User: How can a nanobody grip a patch of arsenate reductase where valines and aromatic rings, which favor burial, lie among glutamines, lysines and backbone groups that need polar partners?

Target: MRKVYYLSSCDTCKRILNDLQLPTDFELQDIKKIPISETDLDFLKSKVGNYEVLCNKRSQLYKSRNLKAQNLTENEYKQLILEHYTFLARPVIVVDEQVFVGNATKTIQVVKQYLGNV

Starting nanobody: QVQLVESGGGSVQAGGSLRLSCAASGSTSGILIMGWYRQAPGKQRELVAAIVSSGTTIYADFVKGRFTISRDNAKNTVYLQMNSLKPEDTAVYYCKALQGSRSRYNEYEDYWGQGTQVTVSS

In silico complex, binder last:
């Protein structure tokens, strides 16, 4: 599976996708138009180890609900991500069995290397 | 920790061949990329060839089909077959492994071998 979960209203996501020059066989899913399914989320969790890694802790909803002060369980992270698209960390880039999460410069550099973009 | 052990370097006449090997040992789970870099005196270290965990191969433009990278998954070993060697291929060749952390999100670690000298005389 070669797929990106992204947000089209996120300038950082758009810059990253332009920078990556992804092959045409990648499926792009705008998570505002098509929220991540439970099946897809469980696949991502199986590769990255836990739902917390997949959670966007910088979202307005995360801040307004004061979630940083709470000791959320794995199930609570899962339910947040399924509740609203802004709780999913973005982009999430799937290259076969490898999953890359978020917009950190080092992560995107590793994606480039993994794809052969020098 | 990952340890990389290189072998196969040496001296050869122009037009000759060498085969480099790099065996990875230790905690090798999560290696995403293995490959070869080279550094000639006064030059920056440059990518020669790499193979990613899916098996896709990557070559620098200067290789021009002369070198082939391959992998033995059972041995965690990558090979660089170097044919039609030229004096400009003279350099120290380094094996590199890039490993992703399974316990820390967005953490990646580079490991390097000791380097092996390749000398191509005209």
């Amino acid at each position: 599976m070669r797929k990106v979960y992204y947000l089209s209203s996120c300038d950082t996501c758009k810059r990253i996708l332009n920078d990556l020059q992804l092959p045409t066989d990648f499926e792009l899913q705008d998570i505002k138009k098509i929220p991540i399914s439970e099946t897809d989320l469980d696949f991502l969790k199986s590769k990255v180890g836990n739902y917390e890694v997949l959670c966007n802790k910088r979202s307005q909803l995360y801040k307004s609900r004061n979630l940083k002060a709470q000791n959320l369980t794995e199930n609570e992270y899962k339910q947040l991500i399924l509740e609203h698209y802004t709780f999913l960390a973005r982009p999430v880039i799937v290259v076969d069995e490898q999953v890359f999460v978020g917009n950190a410069t080092k992560t995107i550099q590793v994606v480039k290397q993994y794809l052969g973009n020098v | 920790q990952v340890q990389l052990v290189e072998s196969g370097g040496g001296s050869v006449q122009a037009g000759g061949s060498l085969r480099l090997s790099c065996a990875a040992s230790g905690s090798t789970s999560g290696i995403l990329i293995m490959g070869w870099y080279r550094q000639a005196p006064g030059k920056q270290r440059e990518l020669v060839a790499a193979i990613v965990s899916s098996g896709t191969t990557i070559y620098a433009d200067f290789v021009k089909g002369r070198f082939t990278i391959s992998r033995d998954n059972a041995k965690n070993t990558v090979y660089l077959q170097m044919n039609s060697l030229k004096p400009e291929d003279t350099a120290v060749y380094y094996c590199k492994a890039l490993q992703g952390s399974r316990s820390r999100y967005n953490e990646y670690e580079d490991y390097w071998g000791q380097g092996t000298q390749v000398t191509v005389s005209s």

Model: It has to cover the greasy parts without stranding the polar ones. All structures and outcomes here come from computation, and none is measured in an experiment. Numbering runs sequentially along each chain, not by an antibody scheme. Mutations are always in the binder, and each mutant is compared with the baseline, the best design so far.

User: What does Asn106Gly + Tyr108Asp do?

Model: Predicted binding is far weaker, with no reliable pose. In CDR3, Asn106 hydrogen-bonds to target Thr107 and the Val101 backbone, while Tyr108 lies against target Lys106, Thr107 and Val110. Removing both amide and ring probably costs an anchor.

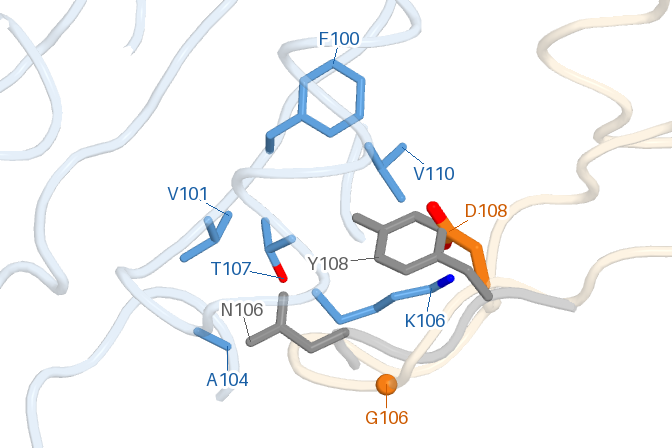
Asn106Gly + Tyr108Asp on the earlier pose near target Val101, Thr107 and Val110, with old side chains gray, new ones orange and target residues blue. The close-ups each come from a single predicted structure, whose polar contacts are dashed; only those that persist from model to model count as bonds in the text.

User: And Lys96Arg + Leu98Tyr?

Model: This mutant comes out far behind in the prediction and cannot be placed confidently. In CDR3, Lys96 grazes target Gln113 and Leu98 meets target Val110. The larger replacements may crowd that helix.

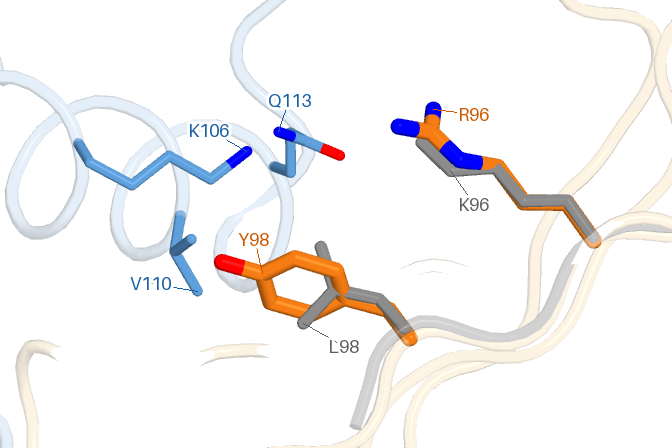
Lys96Arg + Leu98Tyr on the earlier pose, beside target Val110 and Gln113.

User: What about Arg102Ala + Tyr105Gly?

Model: It comes out ahead in the prediction and becomes the baseline. Tyr105's contacts with target Val53 and Val101 disappear. But where Arg102 has no steady partner, alanine reaches target Val48 and Val101, and binder Ser103 also meets Val48. Smaller residues may let CDR3 settle against these valines.

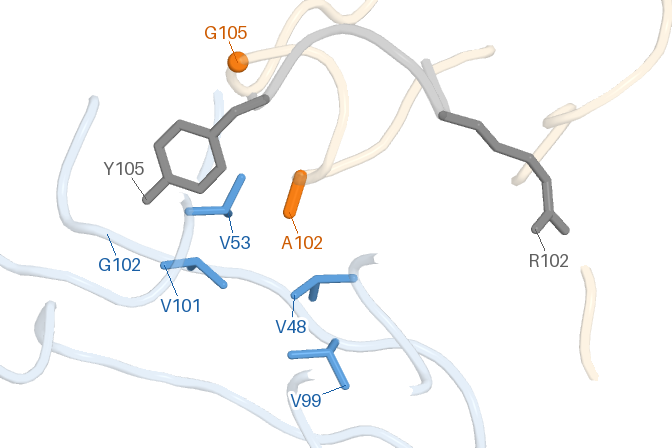
Arg102Ala + Tyr105Gly near target Val48, Val53 and Val101.

User: Ile33Phe + Ala102Leu?

Model: Predicted binding is weaker. In CDR1, Phe33 keeps isoleucine's contact with target Gln113 but loses Tyr114. Leu102 keeps target Val48 but loses Val101, and binder Ser103 leaves Val48. The extra bulk seems to fit less closely.

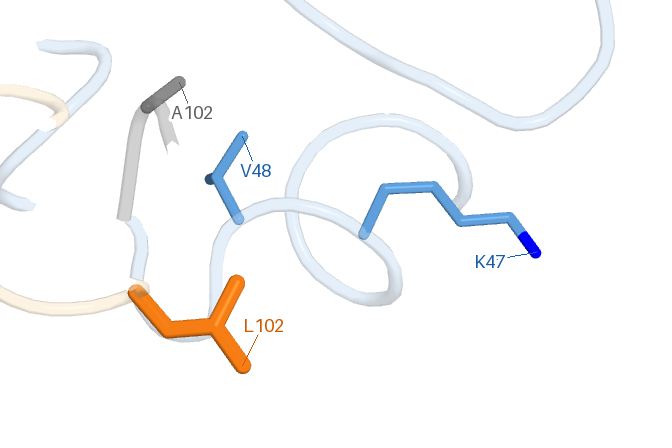
Ala102Leu near target Lys47 and Val48, with the old binder laid onto the new pose.

User: How does Ser53Asp + Leu98Ile fare?

Model: Predicted binding is stronger, so both mutations carry forward. In CDR2, Asp53 keeps serine's hydrogen bond to target Tyr114, nestles against that residue and also bonds to target Gln98, plausibly because a carboxylate can accept from both. Ile98 touches target Gln113 as well as Val110. Binder Leu32 and Tyr108 gain target Phe100 and binder Tyr37 bonds to Gln113, though binder Ser54 loses its Tyr114 bond and Ala102 leaves target Val101.

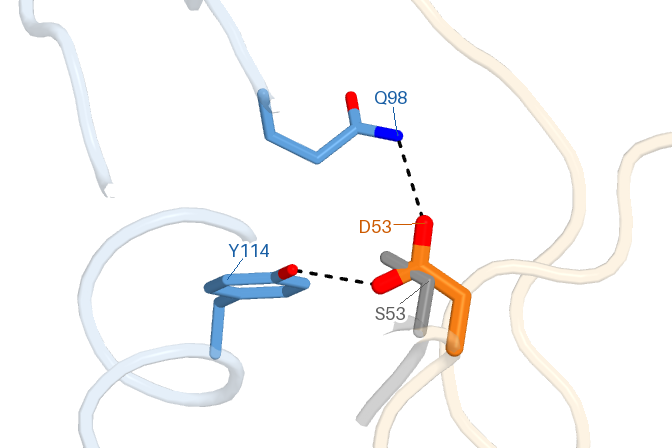
Ser53Asp beside target Gln98 and Tyr114.

User: What happens with Leu32His + Tyr108Arg?

Model: It falls far behind in the prediction, without a dependable pose. CDR1's Leu32 covers target Gln98, Phe100 and Tyr114, and Tyr108 shares Phe100. More polar replacements probably suit these rings poorly, and arginine may repel target Lys106.

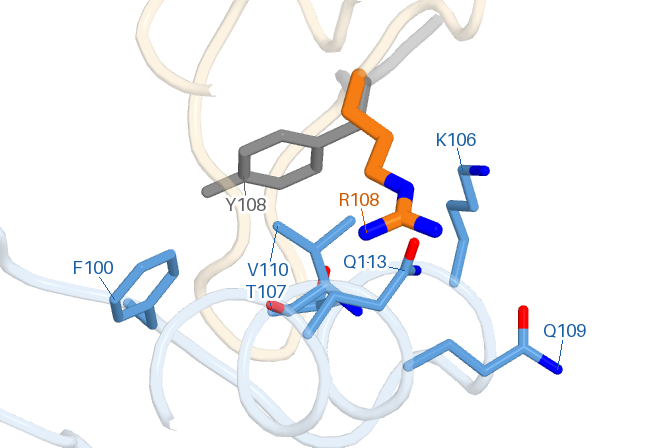
Tyr108Arg on the earlier pose, near target Phe100, Lys106 and Val110.

User: And Val52Ile + Tyr108Gln?

Model: Predicted binding is much weaker. CDR2's Ile52 touches target Tyr114 just as valine does. Gln108 hydrogen-bonds to target Thr107 but loses Phe100 and Lys106. The pose shifts, breaking the bonds from binder Lys96 to target Gln113 and binder Asn106 to target Val101. An amide seems a poor substitute for a broad ring.

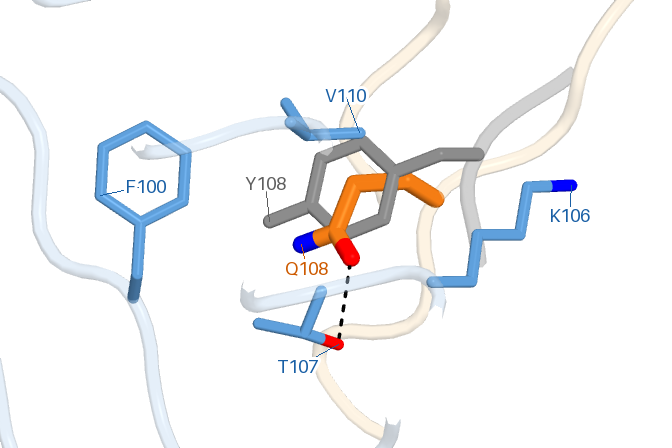
Tyr108Gln among target Phe100, Lys106, Thr107 and Val110.

User: Leu32Met + Ser103Phe?

Model: The mutant comes out behind in the prediction. Met32 keeps leucine's partners, and Phe103 extends serine's contact with target Val48 to Lys47 and Gly49. These contacts do not explain the decline.

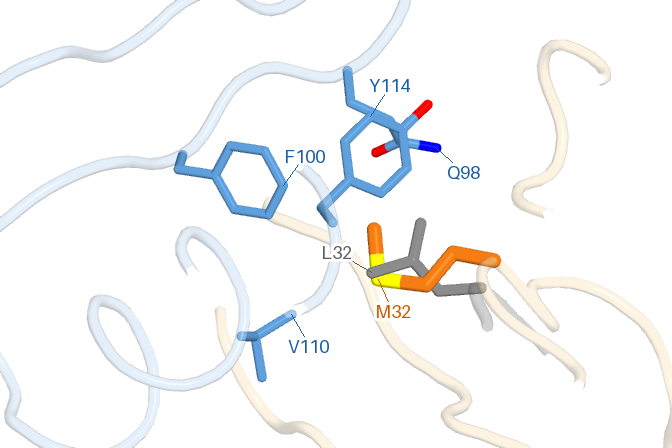
Leu32Met near target Gln98, Phe100 and Tyr114.

User: What does Ile58Leu + Tyr108Leu give?

Model: It gives weaker predicted binding. In CDR2, Leu58 adds target Gln113 to isoleucine's Gly116 contact. Leu108 keeps target Thr107 and Val110 and bonds to Lys106 through its backbone, but misses Phe100. The pose shifts and binder Lys96 loses target Gln113, suggesting that greasiness alone cannot replace the ring.

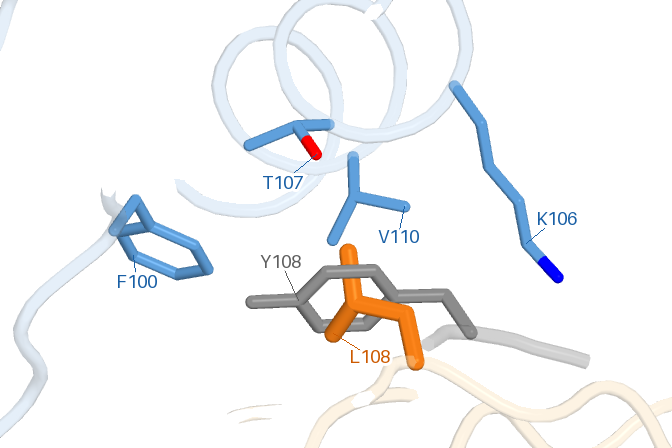
Tyr108Leu among target Phe100, Lys106, Thr107 and Val110.

User: How about Asp53Leu + Ile98Asp?

Model: Predicted binding drops sharply, and no convincing pose emerges. Leucine cannot make Asp53's hydrogen bonds to target Gln98 and Tyr114, while Asp98 would put a charge against nonpolar target Val110. Either mismatch could be responsible.

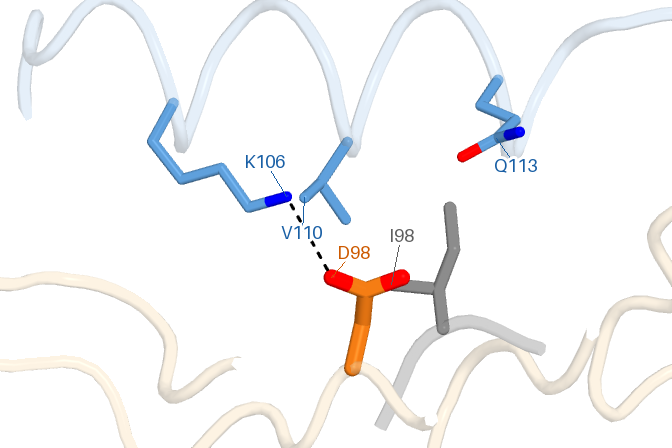
Ile98Asp near target Lys106, Val110 and Gln113.

User: Lys96Leu + Asn106His?

Model: It lands far behind in the prediction, in a different pose. Leu96 trades the hydrogen bond with target Gln113 for contact with target Lys106. His106 loses the target's Val101 backbone and only brushes target Arg58. The original bonds may help orient CDR3.

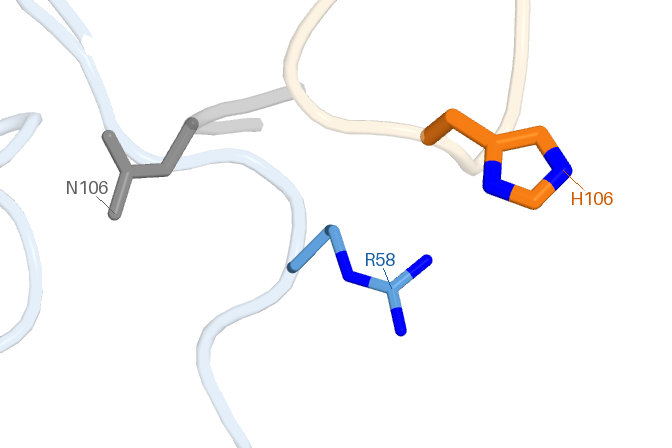
Asn106His near target Arg58, with the old binder laid onto the new pose.

User: And Val52Ile + Asp110His?

Model: Predicted binding is far weaker. Ile52 still meets target Tyr114, but CDR3 loses Asp110's salt bridge to target Lys106, and histidine merely skims target Val110 and Gln113. Binder Tyr108 also leaves Lys106. The lost charge pair is a likely cause, though Ile52 is never tested alone.

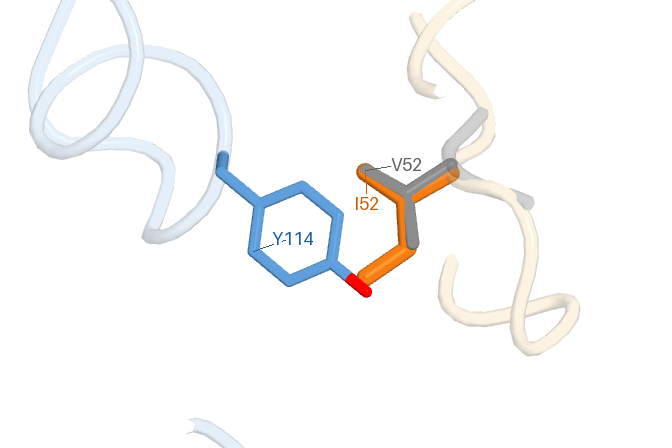
Val52Ile beside target Tyr114.

User: What about Ile33Arg + Ser101Ile?

Model: This pair comes out far behind in the prediction, with its placement uncertain. Ile33 rests against target Gln113 and Tyr114, where a long, charged side chain may fit badly. CDR3's Ser101 hardly reaches target Gln98, so its part is unclear.

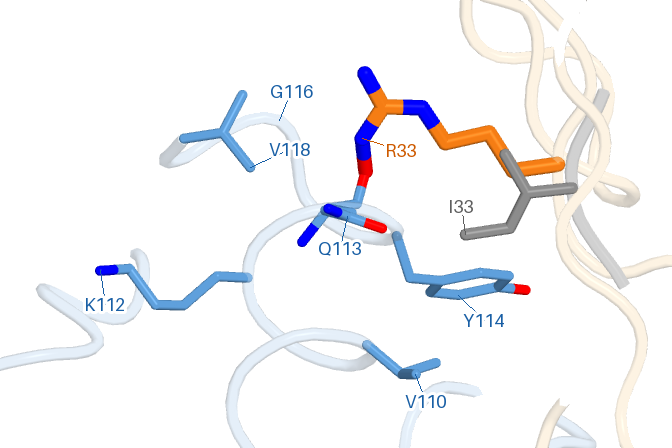
Ile33Arg near target Gln113 and Tyr114.

User: Leu32Asp + Tyr108Phe?

Model: Predicted binding is much weaker, with no trustworthy pose. Phe108 removes only a hydroxyl, whereas Asp32 would bring a charge against target Phe100 and Tyr114. That makes aspartate the likelier cause.

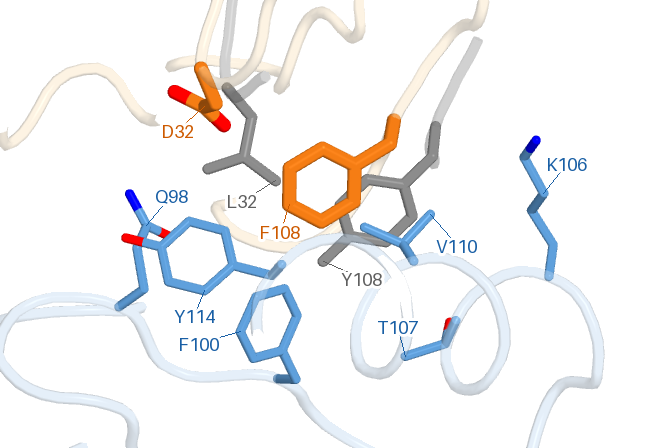
Leu32Asp + Tyr108Phe on the earlier pose, near target Phe100, Val110 and Tyr114.

User: What follows from Asp53Lys + Lys96Thr?

Model: The mutant trails far behind in the prediction and docks differently. Lys53 leaves target Gln98 and Tyr114 for Val48, and Thr96 bonds to target Lys106 instead of Gln113. Reversing one charge and shortening the other side chain probably undoes the polar pairing.

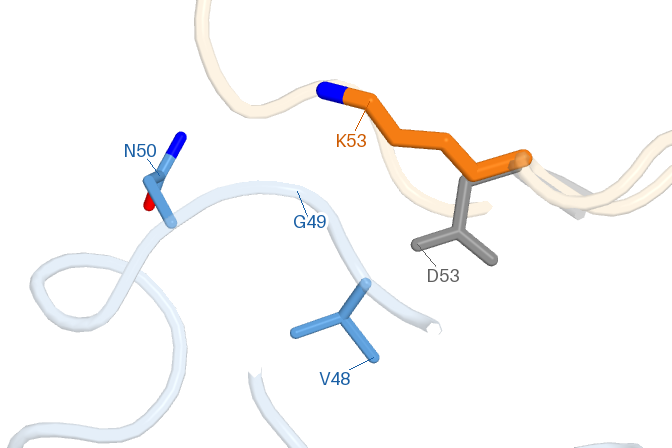
Asp53Lys near target Val48, Gly49 and Asn50, with the old binder laid onto the new pose.

User: And Ile58Arg + Gly100Arg?

Model: It comes out ahead in the prediction and is the new baseline. Arg58 keeps target Gly116, bonds to its backbone and reaches Val118. In CDR3, where Gly100 has no lasting contact, arginine bonds to target Gln98 and the Val99 backbone. Long hydrogen-bond donors seem to suit these exposed carbonyls. Binder Asn106 gains target Val53, while binder Leu32, Tyr37 and Ala102 lose target Phe100, Gln113 and Val48, respectively.

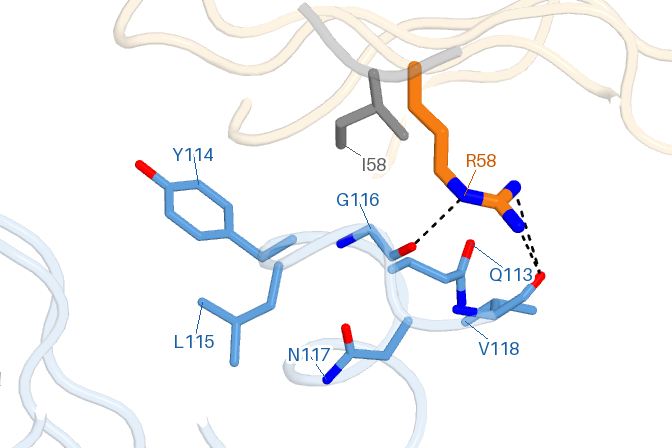
Ile58Arg near target Gly116 and Val118.

User: How does Asp53Ser + Tyr108Phe compare?

Model: Predicted binding is weaker. Ser53 keeps the bond to target Tyr114 but loses Gln98, and binder Arg58 loses its bond to target Gly116. Phe108 retains all of tyrosine's partners, which points toward the missing carboxylate without isolating it.

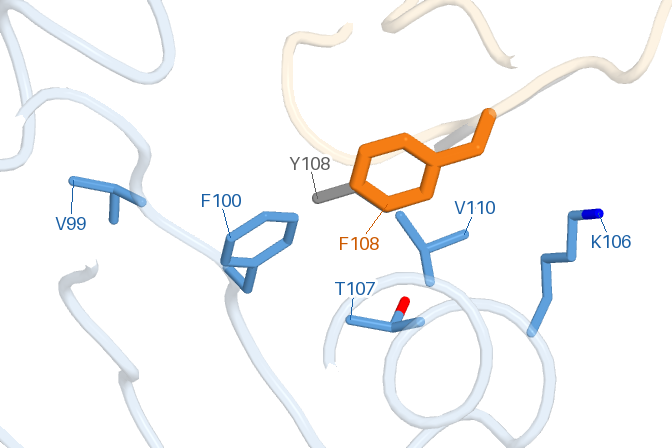
Tyr108Phe among target Phe100, Lys106, Thr107 and Val110.

User: Ile33Ser + Asn106Phe?

Model: It comes out far behind in the prediction. Ser33 loses isoleucine's contacts with target Gln113 and Tyr114. Phe106 spreads from target Val53 onto Val48 and Val101, but that apparently cannot make up for uncovering the helix.

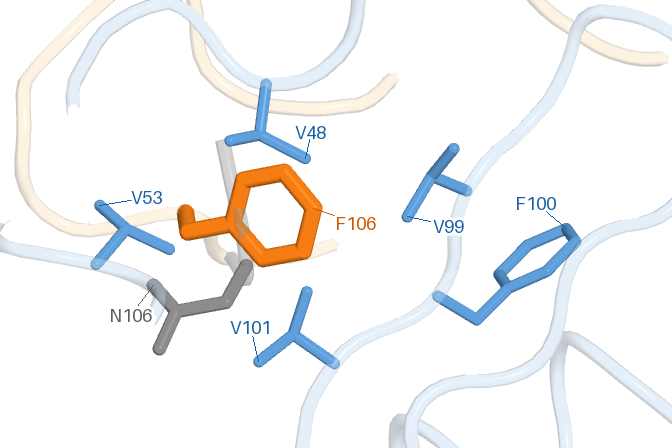
Asn106Phe near target Val48, Val53 and Val101.

User: Which design is best overall?

Model: The one carrying Ser53Asp + Ile58Arg + Leu98Ile + Gly100Arg + Arg102Ala + Tyr105Gly. Its predicted binding is far stronger than the starting nanobody's, and its modelled interface is confident.

Final sequence: QVQLVESGGGSVQAGGSLRLSCAASGSTSGILIMGWYRQAPGKQRELVAAIVDSGTTRYADFVKGRFTISRDNAKNTVYLQMNSLKPEDTAVYYCKAIQRSASRGNEYEDYWGQGTQVTVSS

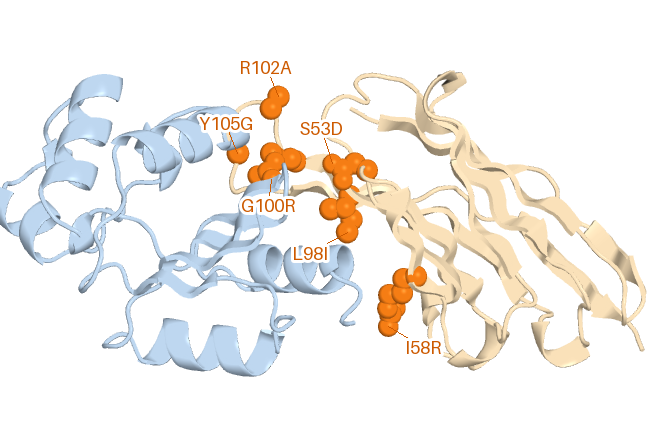
The final complex, with the target pale blue, the binder pale orange and side chains that differ from the start as orange spheres.

User: What does this target want from a binder?

Model: The predictions favor a nonpolar center: binder Leu32, Ile33 and Val52 around target Tyr114, Ile98 on target Val110, and an aromatic ring at binder position 108 spanning target Phe100 and the neighboring helix.

Around it, they favor matched polar partners: binder Asp53 for target Gln98 and Tyr114, Lys96 for target Gln113, Asp110 for target Lys106, and arginines at binder positions 58 and 100 for the target backbone. They also favor small residues at binder positions 102 and 105, and keeping Asn106.

They disfavor charge at binder positions 32, 33 and 98, losing the ring at 108, and bulk near target Val48. Because the mutations come in pairs, each single-position preference remains an inference.